# Shaping a nanobody against a PIN-domain protein

A phenylalanine in a loop, right after a proline, is the most distinctive residue of this site. Around it, loops and helices offer a mixture of charged, polar and nonpolar side chains. The target is a predicted nucleic acid-binding protein from Balneolaceae that contains a PIN domain, and the binder is a 112-residue nanobody (VHH).

Target sequence: MAPKLLLDVNVCLDVLLDRKPFVSHSGKIFELGEEGKVALFISGLSFDTLFYVMRPQMGAKKSTDLLKLMLKHIAVAPVNQSVVSKALNANWKDLEDALQYYAALEQGCDFLISRNHTDFKTRELDKIKVLPPIQFLEESFNQK

Starting nanobody: EVQLVESGGGLVQAGGSLRLSCVASGITISDNYMAWYRQPPGNERDWVATIYKDTTYYADSVKGRFTVSRDNAKNTLYLQMNSLEPEDTATYYCWDDRHLIWGQGTLVTVSS

Modelled complex:
Amino acid sequence: MAPKLLLDVNVCLDVLLDRKPFVSHSGKIFELGEEGKVALFISGLSFDTLFYVMRPQMGAKKSTDLLKLMLKHIAVAPVNQSVVSKALNANWKDLEDALQYYAALEQGCDFLISRNHTDFKTRELDKIKVLPPIQFLEESFNQK
Amino acid sequence: EVQLVESGGGLVQAGGSLRLSCVASGITISDNYMAWYRQPPGNERDWVATIYKDTTYYADSVKGRFTVSRDNAKNTLYLQMNSLEPEDTATYYCWDDRHLIWGQGTLVTVSS
């Protein structure tokens, strides 16, 4: 069964905006999803942030078109009542990070992929492994 | 309150220099992926320069003329702009990728 990865919004932005130096590793993760070697997810809430960052740079039409392309290979982890309630009760400093984490947990993800992995609370890391793209790729290659 | 505030913009003659500052409050910017963008009048916001930890990256149009740097003690990002040309006229924005926020912008006008 392919591992399930929730992508932090910045990992998606690396690819969507071709952001150096990160795009090489974040892009490889997108490739693994296209190849069916991992199952990729993004939280539904992240679309607001994606559009907020993308629209000033390329306009609404291009932003929407790219997000539609992304959805051909990346599934949405819902941000439902259960996710929001858990995130609010967790008392994280950054609610958006908490929402991403609990969306990953509700979706049954094995990993949360983030370049800011140290911002996630350690106590919650027991349930989902949080690591940057390069470290995930190293572990994937070692398992092969 | 979490915010980024840019300053240092103004009117400058072509060939001149300016230094922009982006002061962060409510957050720490050490080691963050941070960037400068600029929005020329009537156009989209273009990437200018990025700093991540100690590494910097530049758009081709500004390489060799602009330098991005960070002072962790002052919680401030800088953009040193030398050899300015009229095409550099834009509102300049600071971006913090960890916290996903834009500053409000500072206007730079380069006159011929």
């Amino acid at each position: 069964m392919a591992p399930k990865l929730l992508l932090d919004v910045n990992v998606c932005l690396d690819v969507l905006l071709d952001r150096k130096p990160f795009v090489s590793h974040s892009g490889k993760i997108f490739e693994l999803g296209e190849e069916g070697k991992v199952a990729l997810f993004i939280s539904g809430l992240s679309f607001d942030t994606l559009f907020y960052v993308m629209r000033p740079q390329m306009g609404a039409k291009k932003s929407t078109d790219l997000l539609k392309l992304m959805l051909k290979h990346i599934a949405v982890a819902p941000v439902n009542q259960s996710v929001v309630s858990k995130a609010l009760n967790a008392n994280w400093k950054d609610l958006e990070d908490a929402l991403q984490y609990y969306a990953a947990l509700e979706q049954g993800c094995d990993f949360l992929i983030s370049r800011n992995h140290t911002d996630f609370k350690t106590r919650e890391l027991d349930k989902i492994k949080v690591l940057p793209p390069i470290q995930f790729l190293e572990e994937s290659f070692n398992q092969k | 309150e979490v915010q980024l505030v840019e300053s240092g913009g103004g009117l400058v003659q072509a060939g001149g220099s300016l230094r922009l500052s982006c002061v962060a409050s409510g957050i720490t910017i050490s080691d963050n992926y941070m960037a400068w963008y600029r929005q020329p009048p009537g156009n989209e916001r273009d990437w200018v320069a990025t700093i991540y930890k100690d590494t910097t990256y530049y758009a081709d149009s500004v390489k060799g003329r602009f330098t991005v740097s960070r002072d962790n003690a002052k919680n401030t990002l800088y953009l040193q702009m030398n050899s300015l040309e009229p095409e550099d006229t834009a509102t300049y924005y600071c971006w913090d990728d960890r916290h996903l926020i834009w500053g409000q912008g500072t206007l730079v006008t380069v006159s011929s």

Residues are numbered sequentially along each chain, not by an antibody scheme. All structures here are computed, so read every effect on binding as a prediction rather than a measurement.

In the starting model, the binder's CDR1 and CDR2 meet the target's Pro21 and Phe22, while its framework lies along target residues Tyr52 and Pro56 to Met58. CDR3 reaches both the nonpolar groups of the target's Val9, Thr49 and Val53 and the polar Asn10, Arg19, Arg115, Asn116 and Asp119. Each round makes one edit to the best design so far, called the reference.

## Round 1: Position 101

What verdict would you give phenylalanine in place of the binder's Ile101? Neutral; predicted binding is about flat.

This CDR3 residue only grazes the target's Tyr52, and the aromatic ring does the same. The extra bulk finds no new partner, and the reference keeps isoleucine.

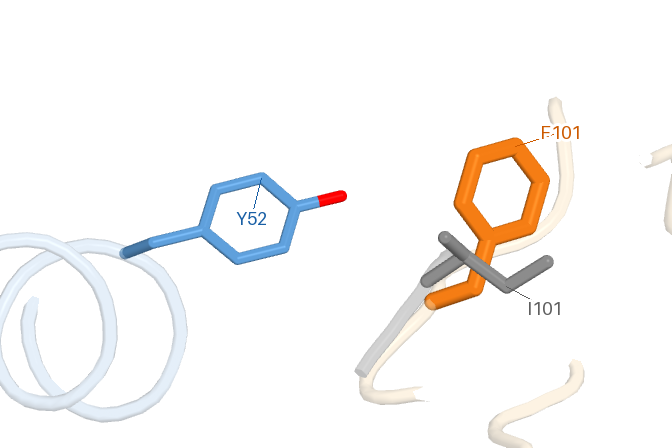
Phenylalanine (orange) in place of the binder's Ile101 (gray), with the target's Tyr52 (blue). Here and below, any dashes link polar atoms that lie close in one sampled model; the discussion ignores those that don't recur across predictions.

## Round 2: Position 100

Does histidine in place of the binder's Leu100 do anything to binding? Yes, it is predicted to weaken it.

Leucine, in CDR3, rests against the target's Val9 and Thr49. With histidine, the model cannot place the binder reliably, so there are no new contacts to read. A polar ring probably suits those methyl groups less well than a hydrocarbon does. Leucine stays.

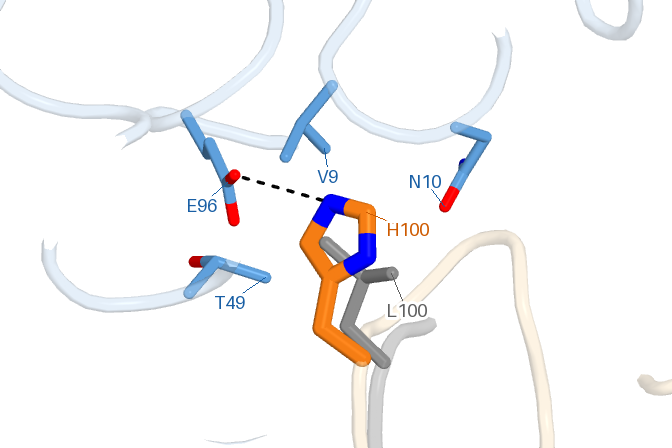
Histidine in place of the binder's Leu100, with target residues Val9, Asn10, Thr49 and Glu96.

## Round 3: Position 95

How does phenylalanine in place of the binder's Trp95 change binding? It boosts predicted binding.

Both rings lie against the target's Val53, but with phenylalanine the binder's nearby Asp97 also settles against the target's Asn10. The smaller ring may let CDR3 seat more comfortably while still covering the valine. Phe95 becomes part of the reference.

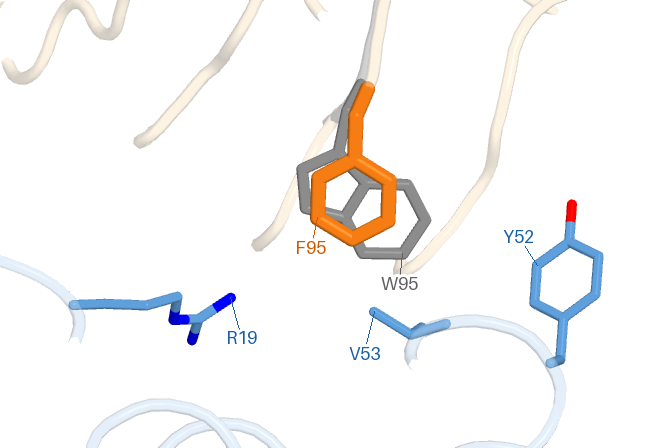
Phenylalanine in place of the binder's Trp95, with target residues Arg19, Tyr52 and Val53.

## Round 4: Position 101

Where does valine in place of the binder's Ile101 land relative to the reference? About on par in predicted binding.

Valine is a carbon shorter and, like isoleucine, just brushes the target's Tyr52. Trimming a side chain at the rim of the interface seems to cost little. The reference is unchanged.

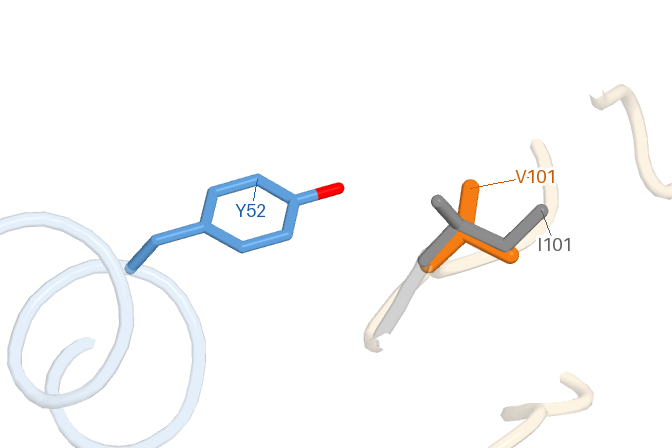
Valine in place of the binder's Ile101, with the target's Tyr52.

## Round 5: Position 98

Does phenylalanine in place of the binder's Arg98 weaken the interaction? Yes, the predicted interaction weakens sharply.

This CDR3 arginine leans on the target's Asn116 and forms a salt bridge with its Asp119. The phenylalanine variant has no dependable binding pose. Its ring cannot pair with a carboxylate as arginine does, and would bring nonpolar bulk into a polar spot. Arginine stays.

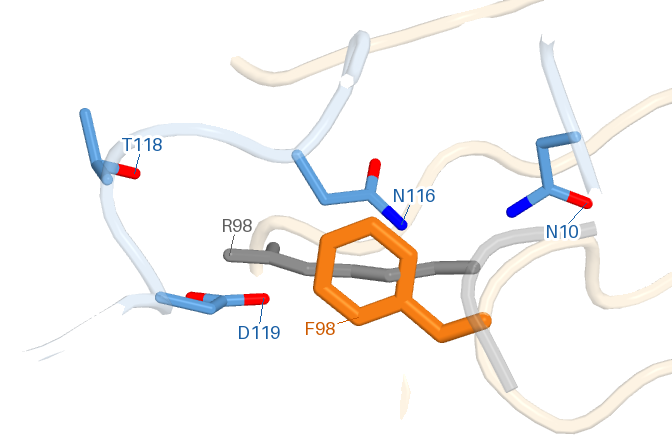
Phenylalanine in place of the binder's Arg98, with target residues Asn10, Asn116, Thr118 and Asp119.

## Round 6: Position 52

What is the verdict on arginine in place of the binder's Tyr52? Unfavourable; predicted binding goes down.

This CDR2 tyrosine sits against the target's Phe22, one aromatic residue on another. Arginine makes no lasting contact with the target, and the binder's Asp97 loses its close fit against the target's Asn10. A flexible, charged chain appears to be a poor substitute for the ring, so tyrosine is retained.

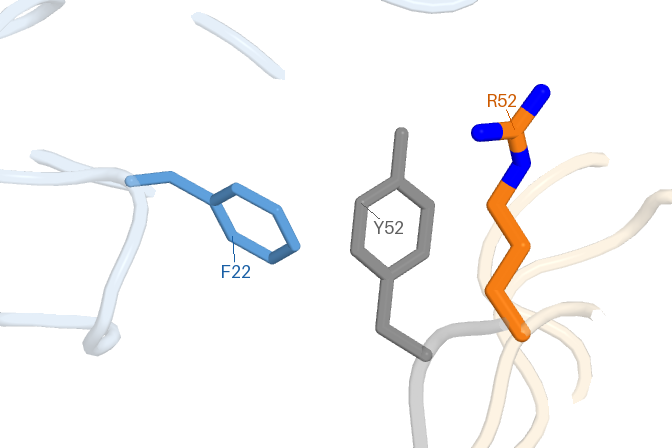
Arginine in place of the binder's Tyr52, with the target's Phe22.

## Round 7: Position 97

Does proline in place of the binder's Asp97 affect binding at all? Yes, it greatly weakens predicted binding.

This CDR3 aspartate forms salt bridges with the target's Arg19 and Arg115 and hydrogen-bonds to its Asn10, partly through the backbone. With proline, no trustworthy pose emerges. Proline removes the charge and the backbone NH and also restricts the loop's shape; this edit cannot tell those costs apart. Aspartate stays.

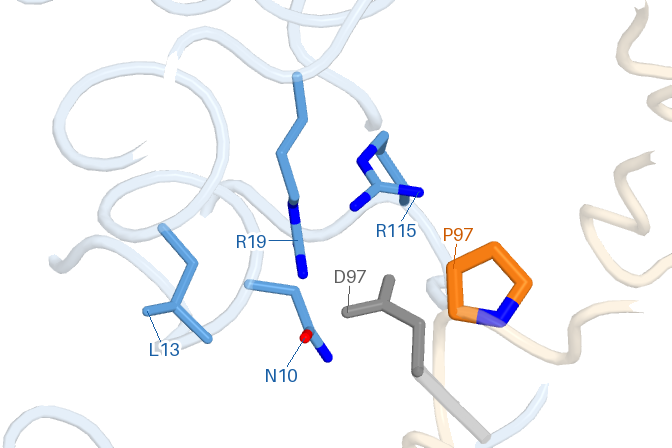
Proline in place of the binder's Asp97, with target residues Asn10, Leu13, Arg19 and Arg115.

## Round 8: Position 98

What does serine in place of the binder's Arg98 do? It erodes predicted binding.

Serine hardly reaches the target's Asn116, and the salt bridge to its Asp119 is gone. The binder's Trp102 also loses a backbone hydrogen bond to the target's Tyr52. A small polar residue and a large nonpolar one both fall short here, which suggests that arginine's charge and reach matter. The reference keeps it.

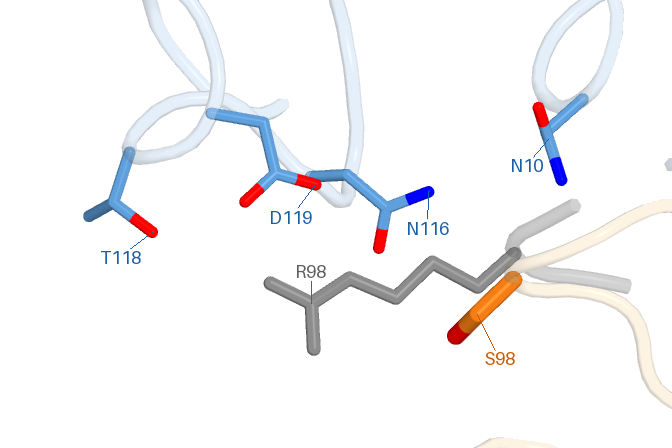
Serine in place of the binder's Arg98, with target residues Asn10, Asn116, Thr118 and Asp119.

## Round 9: Position 100

Where does glycine in place of the binder's Leu100 stand against the reference? Far below it in predicted binding.

Glycine has no side chain to cover the target's Val9 and Thr49, and the binder's placement becomes uncertain. Lost nonpolar contact is a likely cause, perhaps compounded by a floppier CDR3. The edit is dropped.

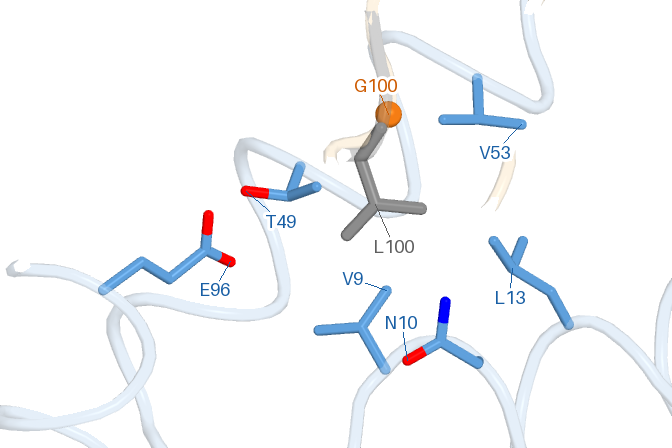
Glycine in place of the binder's Leu100, laid onto the earlier design's pose, with target residues Val9, Leu13, Thr49 and Val53.

## Round 10: Position 100

Does phenylalanine in place of the binder's Leu100 weaken the interaction? No, the predicted interaction is essentially unaffected.

The ring keeps leucine's contacts with the target's Val9 and Thr49 and also meets its Leu13 and Val53. However, the binder's Asp97 loses its backbone hydrogen bond and close fit with the target's Asn10, and the binder's Trp102 loses its backbone hydrogen bond to the target's Tyr52. Wider nonpolar coverage seems to be offset by disturbed neighbours. Leucine remains in the reference.

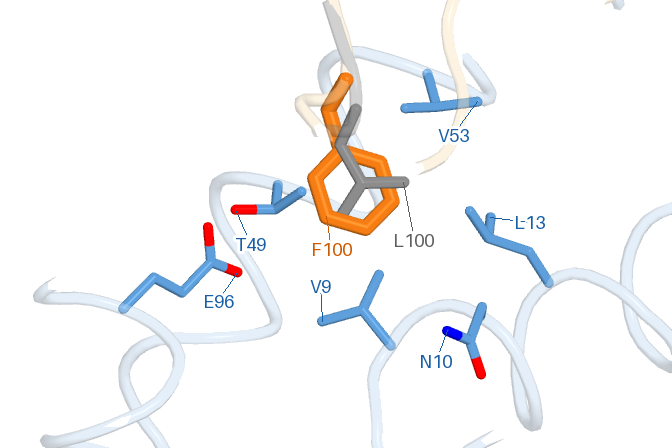
Phenylalanine in place of the binder's Leu100, with target residues Val9, Leu13, Thr49 and Val53.

## Round 11: Position 101

What verdict would you give phenylalanine in place of the binder's Ile101, this time alongside Phe95? Favourable; predicted binding goes up.

The contacts do not explain the gain. Either side chain only skims the target's Tyr52, and the binder's Asp97 even loses its snug contact with the target's Asn10. The same edit is neutral in round 1, so its effect may depend on the residue at binder position 95. Phe101 is carried forward.

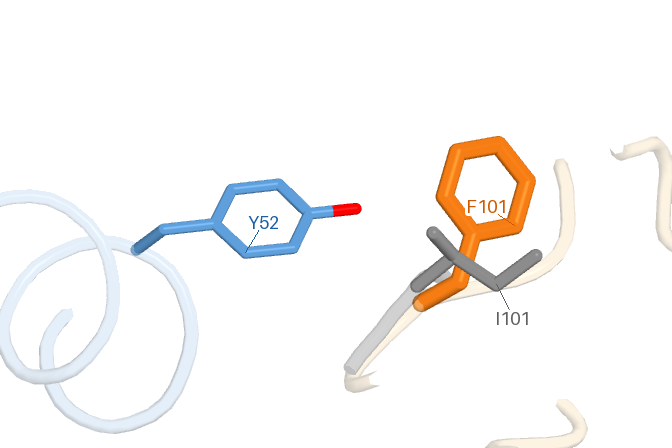
Phenylalanine in place of the binder's Ile101, with the target's Tyr52.

## Round 12: Position 100

Does isoleucine in place of the binder's Leu100 make any difference? Yes, it strengthens predicted binding.

In the current reference, leucine touches the target's Val9, Thr49 and Val53. Isoleucine keeps Thr49 and trades the valines for the target's Tyr52, while the binder's Trp102 gains a hydrogen bond to that tyrosine's backbone. The isomers are similarly nonpolar, so the benefit probably comes from shape, with isoleucine branching closer to the main chain. Ile100 joins the reference.

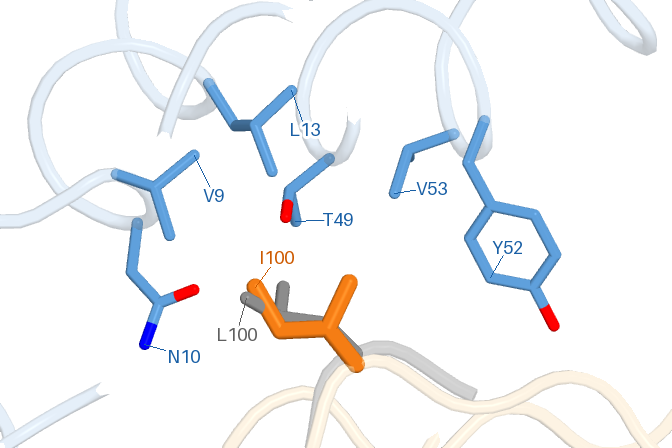
Isoleucine in place of the binder's Leu100, with target residues Val9, Thr49, Tyr52 and Val53.

## Round 13: Position 95

How does tryptophan in place of the binder's Phe95 change binding? It erodes predicted binding severely.

Phenylalanine covers the target's Val53, whereas the tryptophan variant cannot be positioned with confidence. The starting design does accommodate tryptophan, so CDR3 may have less room for the larger ring now that it carries Ile100 and Phe101. This agrees in direction with round 3, and phenylalanine stays.

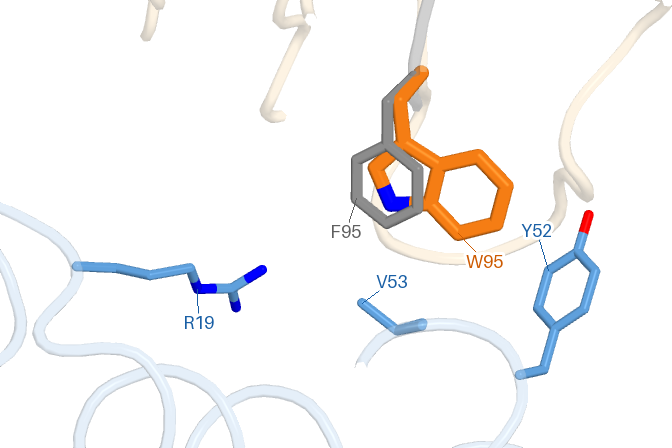
Tryptophan in place of the binder's Phe95, laid onto the earlier design's pose, with target residues Arg19, Tyr52 and Val53.

## Round 14: Position 33

Where does tryptophan in place of the binder's Tyr33 land relative to the reference? Above it in predicted binding.

Tyrosine, in CDR1, contacts the target's Phe22. Tryptophan keeps that contact, extends to the target's Arg19 and hydrogen-bonds to the backbone of its Lys20. Elsewhere, the binder's Tyr57 gains contact with that lysine, and the binder's Asp97 gains a hydrogen bond to the target's Asn10. A broad ring bearing an NH donor seems well matched to this loop. Trp33 is adopted.

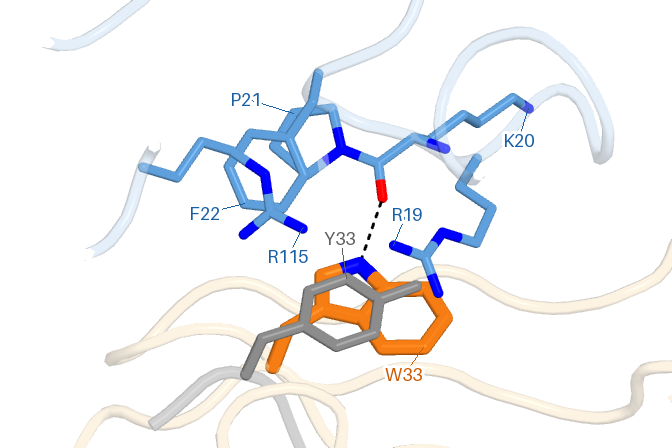
Tryptophan in place of the binder's Tyr33, with target residues Arg19, Lys20, Pro21 and Phe22.

## Round 15: Position 33

Does methionine in place of the binder's Trp33 weaken the interaction? Yes, it is predicted to weaken it.

Methionine still meets the target's Phe22 but gives up the contact with Arg19 and the hydrogen bond to the Lys20 backbone. The binder's Tyr57 also parts from the target's Lys20, and the binder's Glu44 from the target's Pro56. Covering Phe22 apparently accounts for only part of tryptophan's value, and tryptophan stays.

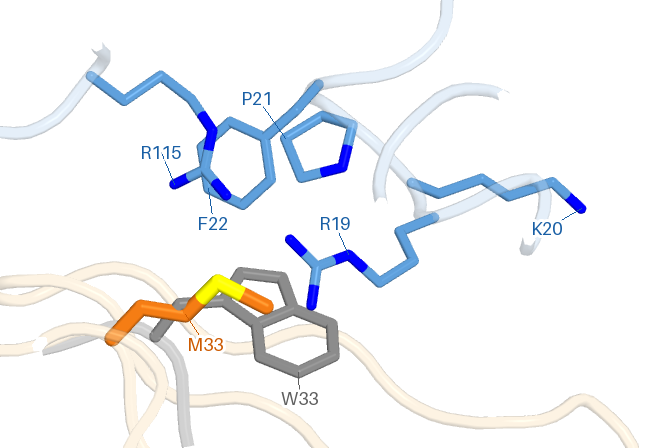
Methionine in place of the binder's Trp33, with target residues Arg19, Lys20, Pro21 and Phe22.

## What this target wants

The best design comes from round 14 and differs from the start by Trp33, Phe95, Ile100 and Phe101. Its predicted binding is far better than the starting nanobody's, and its interface is modelled with confidence.

Final nanobody: EVQLVESGGGLVQAGGSLRLSCVASGITISDNWMAWYRQPPGNERDWVATIYKDTTYYADSVKGRFTVSRDNAKNTLYLQMNSLEPEDTATYYCFDDRHIFWGQGTLVTVSS

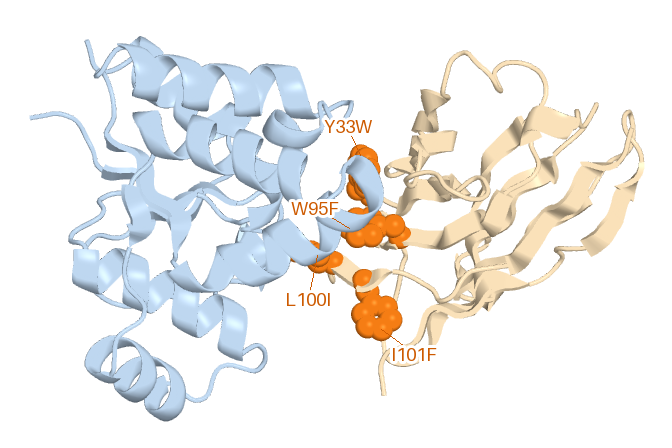
The whole final complex, with the target pale blue, the binder pale orange and the side chains that differ from the start as orange spheres.

At the target's loop from Arg19 to Phe22, the predictions favour aromatic residues: tryptophan at binder position 33, which adds a hydrogen bond to the loop's backbone, and tyrosine at binder position 52. On the polar side they favour complementary charges, with the binder's Asp97 facing the target's Arg19 and Arg115, and the binder's Arg98 facing the target's Asp119.

Along the target's helix from Thr49 to Val53, they favour nonpolar side chains of the right size and shape: phenylalanine at binder position 95 and isoleucine at 100. Phenylalanine at 101 helps once Phe95 is present, for reasons the contacts leave open. The binder's Tyr37, Glu44, Arg45, Tyr57 and Trp102 also contact the target, but their preferences are untested.

The predictions argue against removing the binder's charges at 97 and 98, and against histidine or glycine at 100, tryptophan at 95, arginine at 52 and methionine at 33. They also give no reward for extra bulk at 100, where wider contact comes with the loss of neighbouring hydrogen bonds.